# Substitutions in a nanobody against holo-[acyl-carrier-protein] synthase

The starting design is a 118-residue nanobody set against a helix and the neighboring strands of holo-[acyl-carrier-protein] synthase from *Lachnoclostridium phytofermentans*. Every structure and binding effect described here is computed, not measured.

Target sequence: MIFGIGTDMIEINRVVKACERKTFLTKIYTEQEQKLLLSDIRKAASNFAVKEAVVKMFGTGFRAIAPNEIEVLRDNLGKPYVNLYGNAEILAKEHNVERIHVSITNTKELVSAYVIGEIIRE

Starting nanobody: EVQLVESGGGLVQPGRSLTLSCAASGFTFSKYSMGWYRQAPGKQRELVAAISRGGGYYADSVKGRFTISRDNAKNSIYLQMNSLRPEDTALYYCARLNFGARRSEDVWGQGTQVTVSS

In silico complex, binder last:
């Protein structure tokens, strides 16, 4: 059963420029995400869009959830997935959200992220 | 192997108190958020209380009556349940919380029964 849907679209270069500040990197991205950015800085925009989409799916904004509580990585096939920590984790458990599906698409200039939260009945 | 063992359940009268305990082993206890779920007959399992590094959580139905606490030295969490009501009757589960690889991967104990009846 679908809990909710979130989407976000963002200019890639705006996020890439913000990453020139070390304080932005450490506040927004986890250590594992920062390793990912070393090989491809444009993924900073993709990951930021996913974080925004997740927050929109919950409807809470970043006041209740810090951005680095939503970790965005890639599996062996390059497919995006999320790990949740802290308040983001608790919020998902509170609403019985057991899976989060992520899709990312981009042009040279823009990235869009889509997320679907799923409640799985046992 | 991860193990969670609940204790402290029982039959109590309305208005009374109980303390549930959960002893954990097989993992680095302080690294994980921990919580209590409950499941009443014919209902879905619900999160009752949780402790994370971001703070504590309580379901609206138990706020002000239940208190979760954590002792990292003893690898244990506790649920103090005051002013118990018949609707608190449920099987209570200790859980190690996790949300990784795009899904929830909680570990639960076998549960301890709490029955509130006159």
């Amino acid at each position: 059963m679908i809990f909710g849907i979130g989407t976000d679209m963002i200019e890639i270069n705006r996020v890439v420029k913000a990453c020139e500040r070390k304080t932005f990197l450490t506040k927004i991205y986890t250590e594992q995400e920062q390793k990912l950015l070393l090989s491809d800085i444009r993924k900073a925009a993709s990951n930021f869009a996913v974080k925004e989409a997740v927050v929109k799916m919950f409807g809470t904004g970043f006041r209740a959830i810090a951005p680095n509580e939503i970790e965005v990585l890639r599996d062996n096939l390059g497919k995006p997935y999320v790990n949740l920590y802290g308040n983001a984790e608790i919020l998902a458990k509170e609403h019985n959200v057991e899976r989060i599906h992520v899709s990312i698409t981009n042009t040279k200039e823009l990235v869009s992220a889509y997320v679907i939260g799923e409640i799985i009945r046992e | 192997e991860v193990q969670l063992v609940e204790s402290g359940g029982g039959l109590v009268q309305p208005g009374r108190s109980l303390t549930l305990s959960c002893a954990a082993s097989g993992f680095t206890f302080s690294k994980y958020s921990m919580g209590w779920y409950r499941q009443a007959p014919g209902k879905q399992r619900e999160l009752v209380a949780a402790i994370s590094r971001g703070g504590g959580y309580y379901a609206d139905s138990v706020k002000g009556r239940f208190t979760i606490s954590r002792d990292n030295a003893k690898n244990s969490i506790y649920l103090q349940m005051n002013s118990l009501r018949p609707e608190d009757t449920a099987l209570y589960y200790c859980a190690r919380l996790n949300f990784g690889a795009r899904r929830s991967e909680d570990v639960w104990g076998q549960g301890t029964q709490v029955t509130v009846s006159s």

Numbering runs sequentially along each chain, not by an antibody scheme. CDR3 makes most of the contacts: its backbone pairs with target Leu84, Glu98 and Ile100, Phe99 nestles between helix and strands, and Asp106 forms a salt bridge with target Lys93. CDR1, CDR2 and framework Leu47 meet the helix. This design is the first parent.

## S33I/G54N

Binder Ser33 hydrogen-bonds to target Glu89, and Gly54 grazes target Asn87. The S33I/G54N mutant is predicted to bind far less avidly than the parent. No reliable pose emerges. Isoleucine cannot replace the serine's hydrogen bond, though either substitution could be responsible.

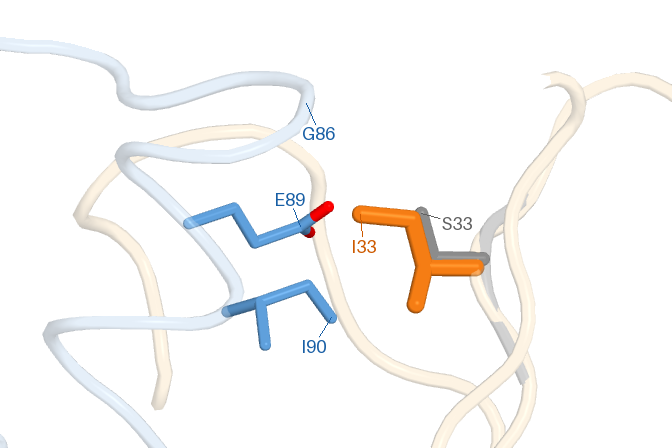
S33I overlaid on the parent's pose, with the old side chain gray, the new one orange, and target Gly86, Glu89 and Ile90 blue. In every panel, a dashed line is a polar contact in that particular model; the text goes by what most predictions agree on, which may be fewer bonds.

## R102I

Binder Arg102 forms a salt bridge with target Asp75, lies against Tyr81 near Lys79, and pairs backbones with Ile100. The binder with R102I is expected to bind less avidly than the parent. Ile102 holds no lasting contact, so the cost probably comes from giving up both side-chain and backbone interactions with nothing in return.

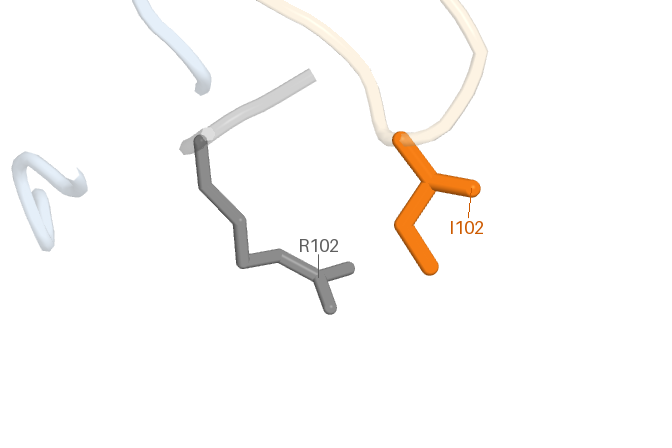
R102I, with the parent overlaid on the new pose and no target residue near enough to draw.

## R53Y/S104H

Binder Arg53 brushes target Tyr85 and Gly86, while Ser104 hydrogen-bonds to target Lys93 and pairs backbones with Glu98. The variant's predicted affinity is lower than the parent's. Tyr53 finds no steady partner, His104 only skims Lys93 and Glu98, and binder Ala101 loses its bond to target Asn83. Histidine may be too bulky here, although its effect is not isolated.

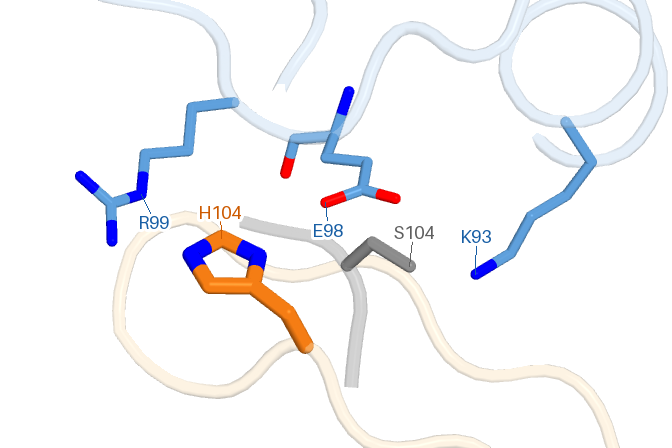
S104H beside target Lys93, Glu98 and Arg99.

## R53N/G100R

Both binder positions make only glancing contact, Arg53 with target Tyr85 and Gly86, and Gly100 with target Val82 and Asn83. This mutant is expected to bind about as the parent does. Asn53 stays unengaged, while Arg100 rests on target Asn83 and Tyr85, bonds to the Leu84 backbone and forms a salt bridge with Glu89. The contacts do not explain why nothing is gained, and the parent stays.

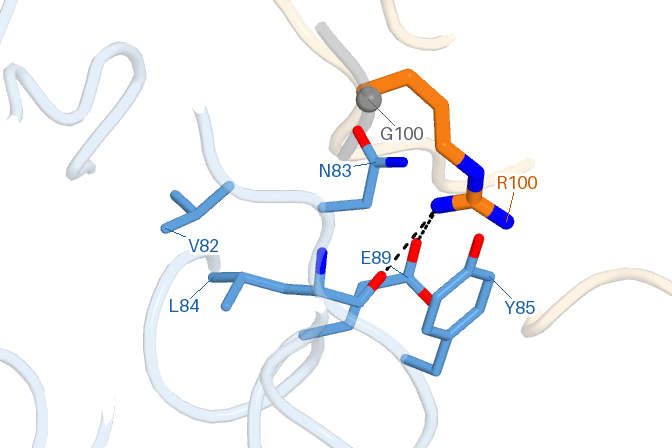
G100R with target Val82, Asn83, Leu84, Tyr85 and Glu89.

## S33R

This time binder Ser33, the hydrogen-bond partner of target Glu89, changes alone. The binder with S33R is predicted to bind far less avidly than the parent. It cannot be placed with confidence. Arginine near a glutamate looks attractive on paper, but the site probably has room only for something short.

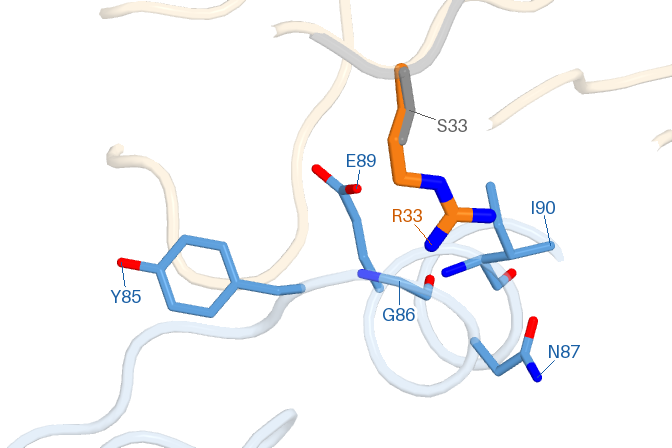
S33R overlaid on the parent's pose, with target Tyr85, Gly86, Asn87, Glu89 and Ile90.

## F99R/S104N

Binder Phe99 sits among target Leu84, Ala92, Glu98, Arg99 and Ile100, and Ser104 holds target Lys93 and Glu98. The variant's computed affinity falls far below the parent's. Its pose is uncertain. Putting a charge into a largely nonpolar pocket is a likely cause, though Asn104 may contribute.

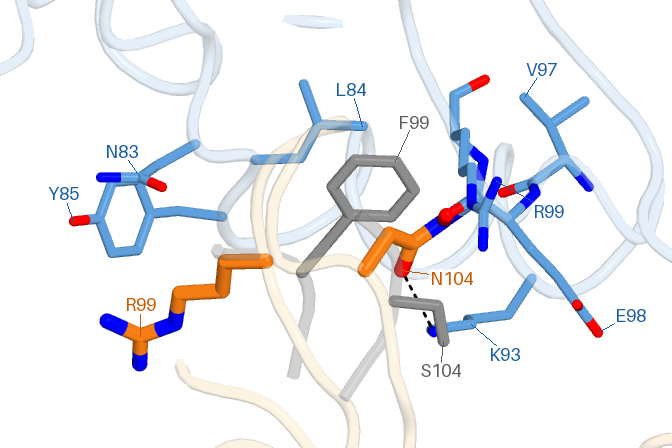
F99R/S104N with target Asn83, Leu84, Tyr85, Lys93, Val97, Glu98 and Arg99.

## L97F/A101R

Binder Leu97 leans on target Lys93, and the Ala101 backbone bonds to target Asn83. The mutant is predicted to bind much as the parent does. Phe97 touches target Glu89 as well as Lys93, and Arg101 adds packing against target Tyr81. Binder Phe99 also reaches Glu89, but Asn98 loses its backbone bond to Lys93. Gains and losses may cancel, and the pair is not adopted here.

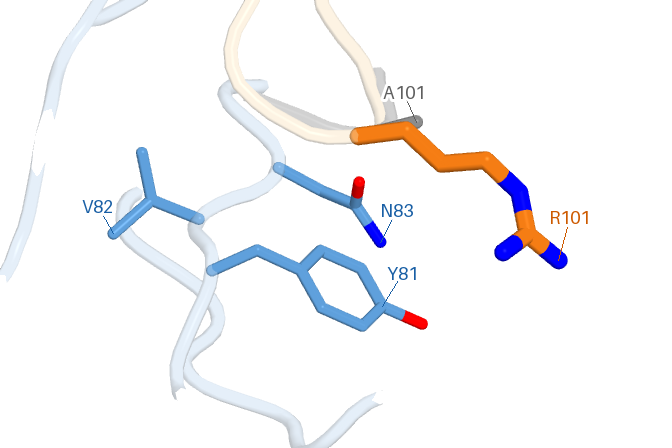
A101R beside target Tyr81, Val82 and Asn83.

## G100K/E105T

Binder Gly100 lightly touches target Val82 and Asn83, and Glu105 just reaches target Lys93. The binder with G100K/E105T is expected to bind about as avidly as the parent. Lys100 lies along target Asn83 and Tyr85, while Thr105 stays peripheral. Both positions appear tolerant, and neither substitution is kept.

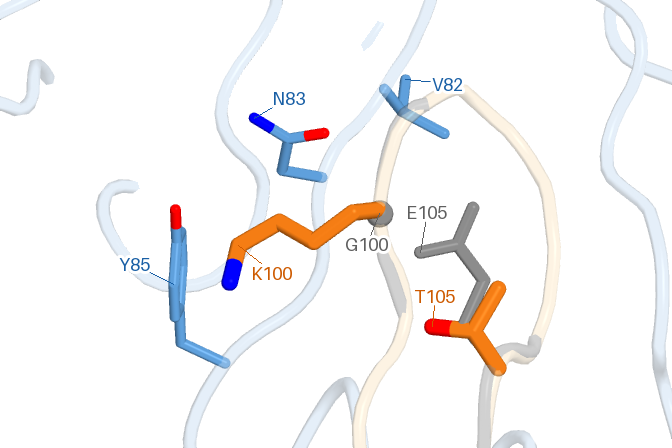
G100K/E105T with target Val82, Asn83 and Tyr85.

## G54L/L97Y

Binder Gly54 sits at the edge of target Asn87, and Leu97 rests on target Lys93. This variant's predicted affinity is far lower than the parent's. No dependable pose results. Since phenylalanine is tolerated at 97, suspicion falls on the tyrosine hydroxyl or on leucine's bulk at 54.

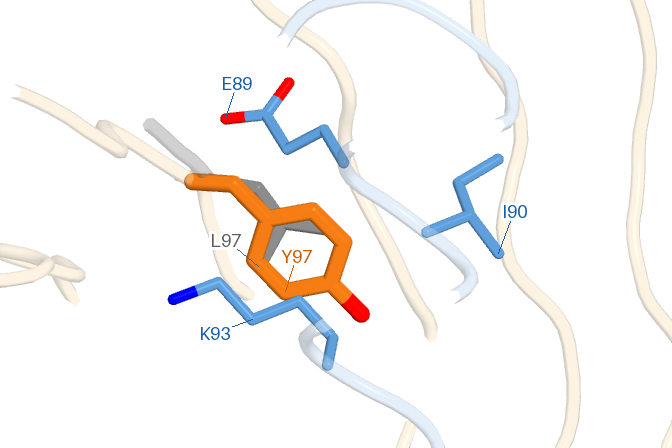
L97Y beside target Glu89, Ile90 and Lys93.

## G54T

Binder Gly54, with no side chain to offer nearby target Asn87, now changes alone. The G54T mutant is predicted to bind more avidly than the parent. Thr54 hydrogen-bonds to Asn87, suggesting that a compact side chain can reach this target loop without crowding it. This mutant becomes the parent.

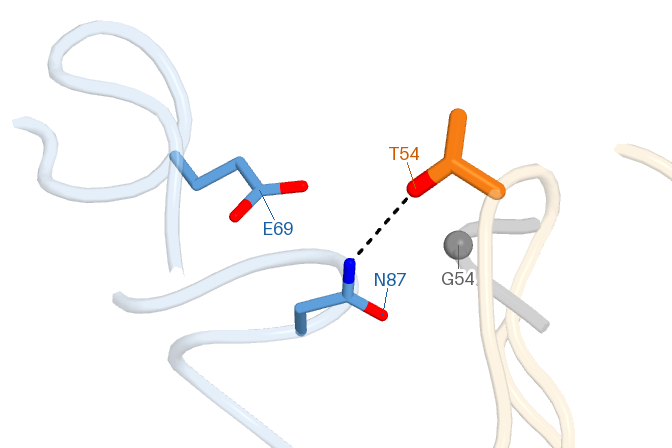
G54T with target Glu69 and Asn87.

## S52Y/A101S

In the new parent, binder Ser52 touches target Gly86 and bonds to Asn87, while Ala101 only skims target Tyr81, Val82 and Asn83. The binder with S52Y/A101S is expected to bind far less avidly than the parent. It has no trustworthy pose. A tyrosine ring probably cannot fit so close to the target loop, though Ser101 is not tested separately.

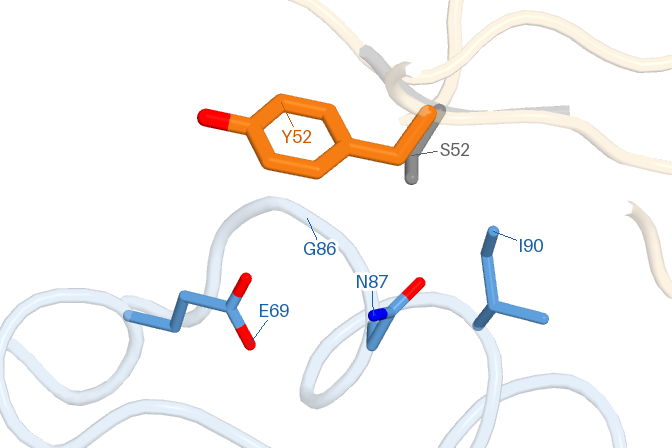
S52Y with target Glu69, Gly86, Asn87 and Ile90.

## A101R

Binder Ala101, in loose contact with target Tyr81, Val82 and Asn83, is replaced on its own. The variant's modelled affinity is lower than the parent's. Arg101 lies against Tyr81 and makes backbone bonds to Val82 and Asn83, which hardly explains a loss. However, neighboring binder Arg102 now sits close to target Lys79, so crowded positive charge may outweigh those contacts.

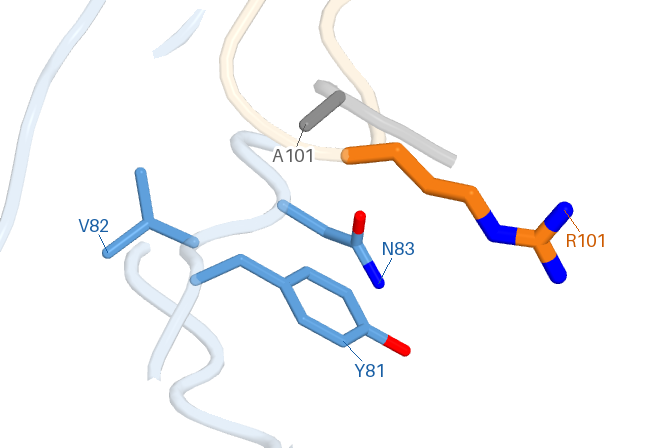
A101R with target Tyr81, Val82 and Asn83.

## T54V/R102G

Binder Thr54 bonds to target Asn87, and Arg102, in this parent, only rests against target Tyr81. The T54V/R102G mutant is predicted to bind more avidly than the parent. Val54 packs against target Gly86, and Gly102 pairs backbones with target Val82 and Ile100. The bonds from binder positions 52 and 54 to Asn87 disappear, as does one from the Phe99 backbone to target Glu89.

Glycine's flexibility may let CDR3 settle against the target strands, but the credit cannot be divided between the substitutions. Both are carried forward.

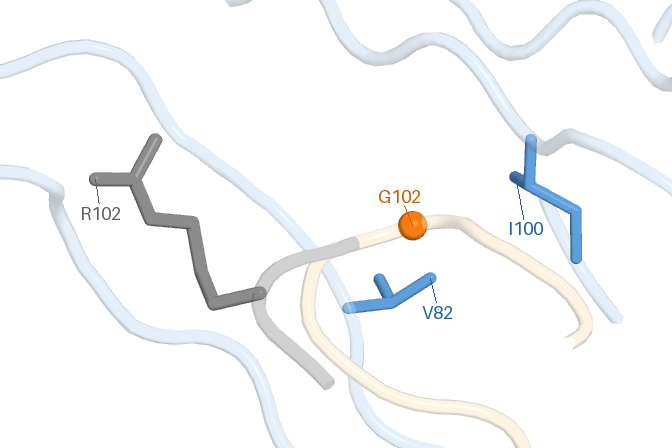
R102G, with the parent overlaid on the new pose, beside target Val82 and Ile100.

## F99Y/S104L

Binder Phe99 still fills the pocket around target Leu84, Ala92 and Ile100, and Ser104 still bonds to target Lys93 and Glu98. The binder with F99Y/S104L is expected to bind far less avidly than the parent. No convincing pose is found. The pocket may have no place for a hydroxyl, or leucine may disrupt the serine's close polar contacts.

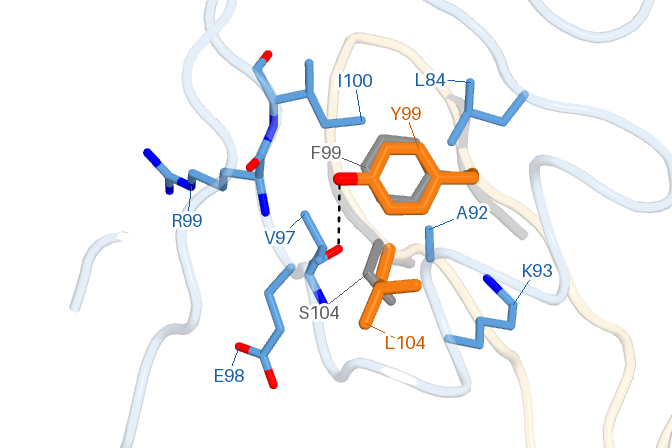
F99Y/S104L with target Leu84, Ala92, Lys93, Val97, Glu98, Arg99 and Ile100.

## L97F/A101R alongside Val54 and Gly102

Binder Leu97 contacts target Lys93, while Ala101 now touches target Tyr81 and bonds through its backbone to Asn83. The variant's predicted affinity is higher than the parent's. Phe97 spans target Glu89 and Lys93, Arg101 keeps the alanine's partners, and binder Phe99 regains its backbone bond to Glu89.

The ring plausibly covers more of the helix, and Arg101 may be easier to accommodate without an arginine next door. A pair that makes little difference in the starting design thus helps in this one, and it joins the parent.

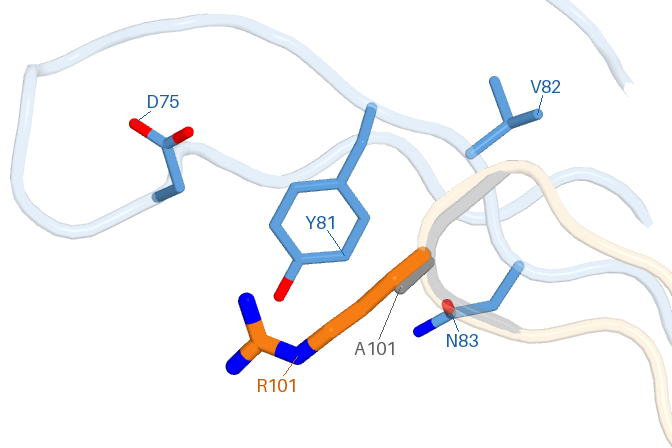
A101R with target Asp75, Tyr81, Val82 and Asn83.

## S104D

Binder Ser104, bonded to target Lys93 and tucked against Glu98, changes alone. The S104D mutant is predicted to bind far less avidly than the parent. Asp104 keeps no stable contact, and binder Gly102 loses its pairing with target Val82 and Ile100. Aspartate could in principle pair with Lys93, but its extra size or repulsion from Glu98 probably lifts this stretch of CDR3 away.

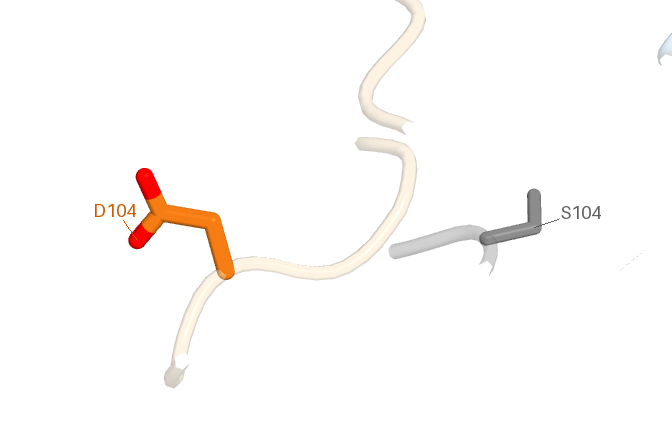
S104D, with the parent overlaid on the new pose and no target residue within drawing range.

## F99K

Binder Phe99 packs among target Leu84, Ala92, Glu98, Arg99 and Ile100, with backbone bonds to Leu84 and Glu89. The binder with F99K is expected to bind less avidly than the parent. Lys99 keeps those bonds but leaves the pocket for target Asn83 and Tyr85. Binder Gly100 and Arg101 gain hydrogen bonds while Asn98 loses its own, and this rearrangement apparently cannot make up for the missing ring.

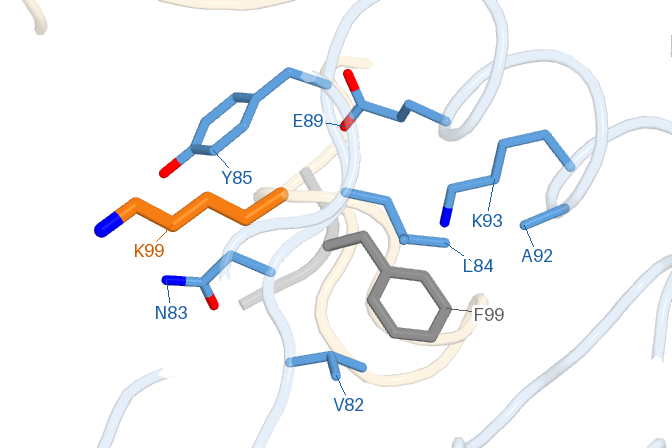
F99K with target Val82, Asn83, Leu84, Tyr85, Glu89, Ala92 and Lys93.

## G54V/L97F/A101R/R102G and what the target wants

The best design carries G54V/L97F/A101R/R102G. It has a confidently modelled interface and is predicted to bind far more avidly than the start.

Final nanobody: EVQLVESGGGLVQPGRSLTLSCAASGFTFSKYSMGWYRQAPGKQRELVAAISRVGGYYADSVKGRFTISRDNAKNSIYLQMNSLRPEDTALYYCARFNFGRGRSEDVWGQGTQVTVSS

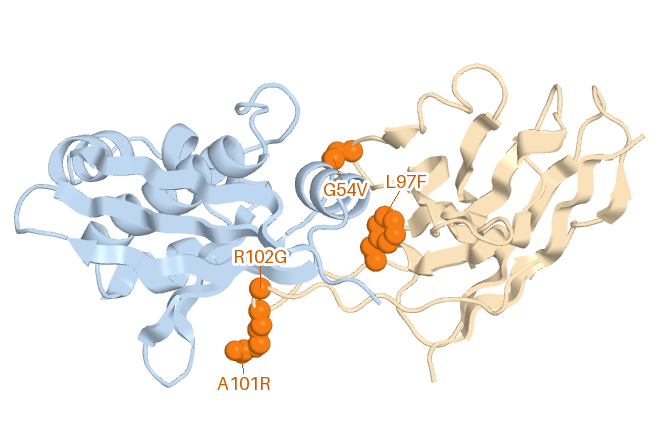
The whole final complex, with the target pale blue, the binder pale orange and the changed side chains as orange spheres.

The predictions favor a CDR3 whose backbone pairs with the target strands, anchored by phenylalanine at 99 and a small, neutral serine at 104. They also favor glycine at 102 in combination with Phe97 and Arg101, while binder Asp106 keeps its salt bridge to target Lys93. Elsewhere, they favor keeping Ser33 and Ser52 and placing a compact threonine or valine at 54. Binder Leu47, Ala50 and Tyr57 cover the helix, though alternatives there are untested.

On the same predictions, avoid bulk at binder positions 33 and 52, charge at 99, and large or acidic residues at 104. Long basic side chains at 100 add contacts without evident benefit, and arginine at 101 appears in an improved design only once Arg102 is gone.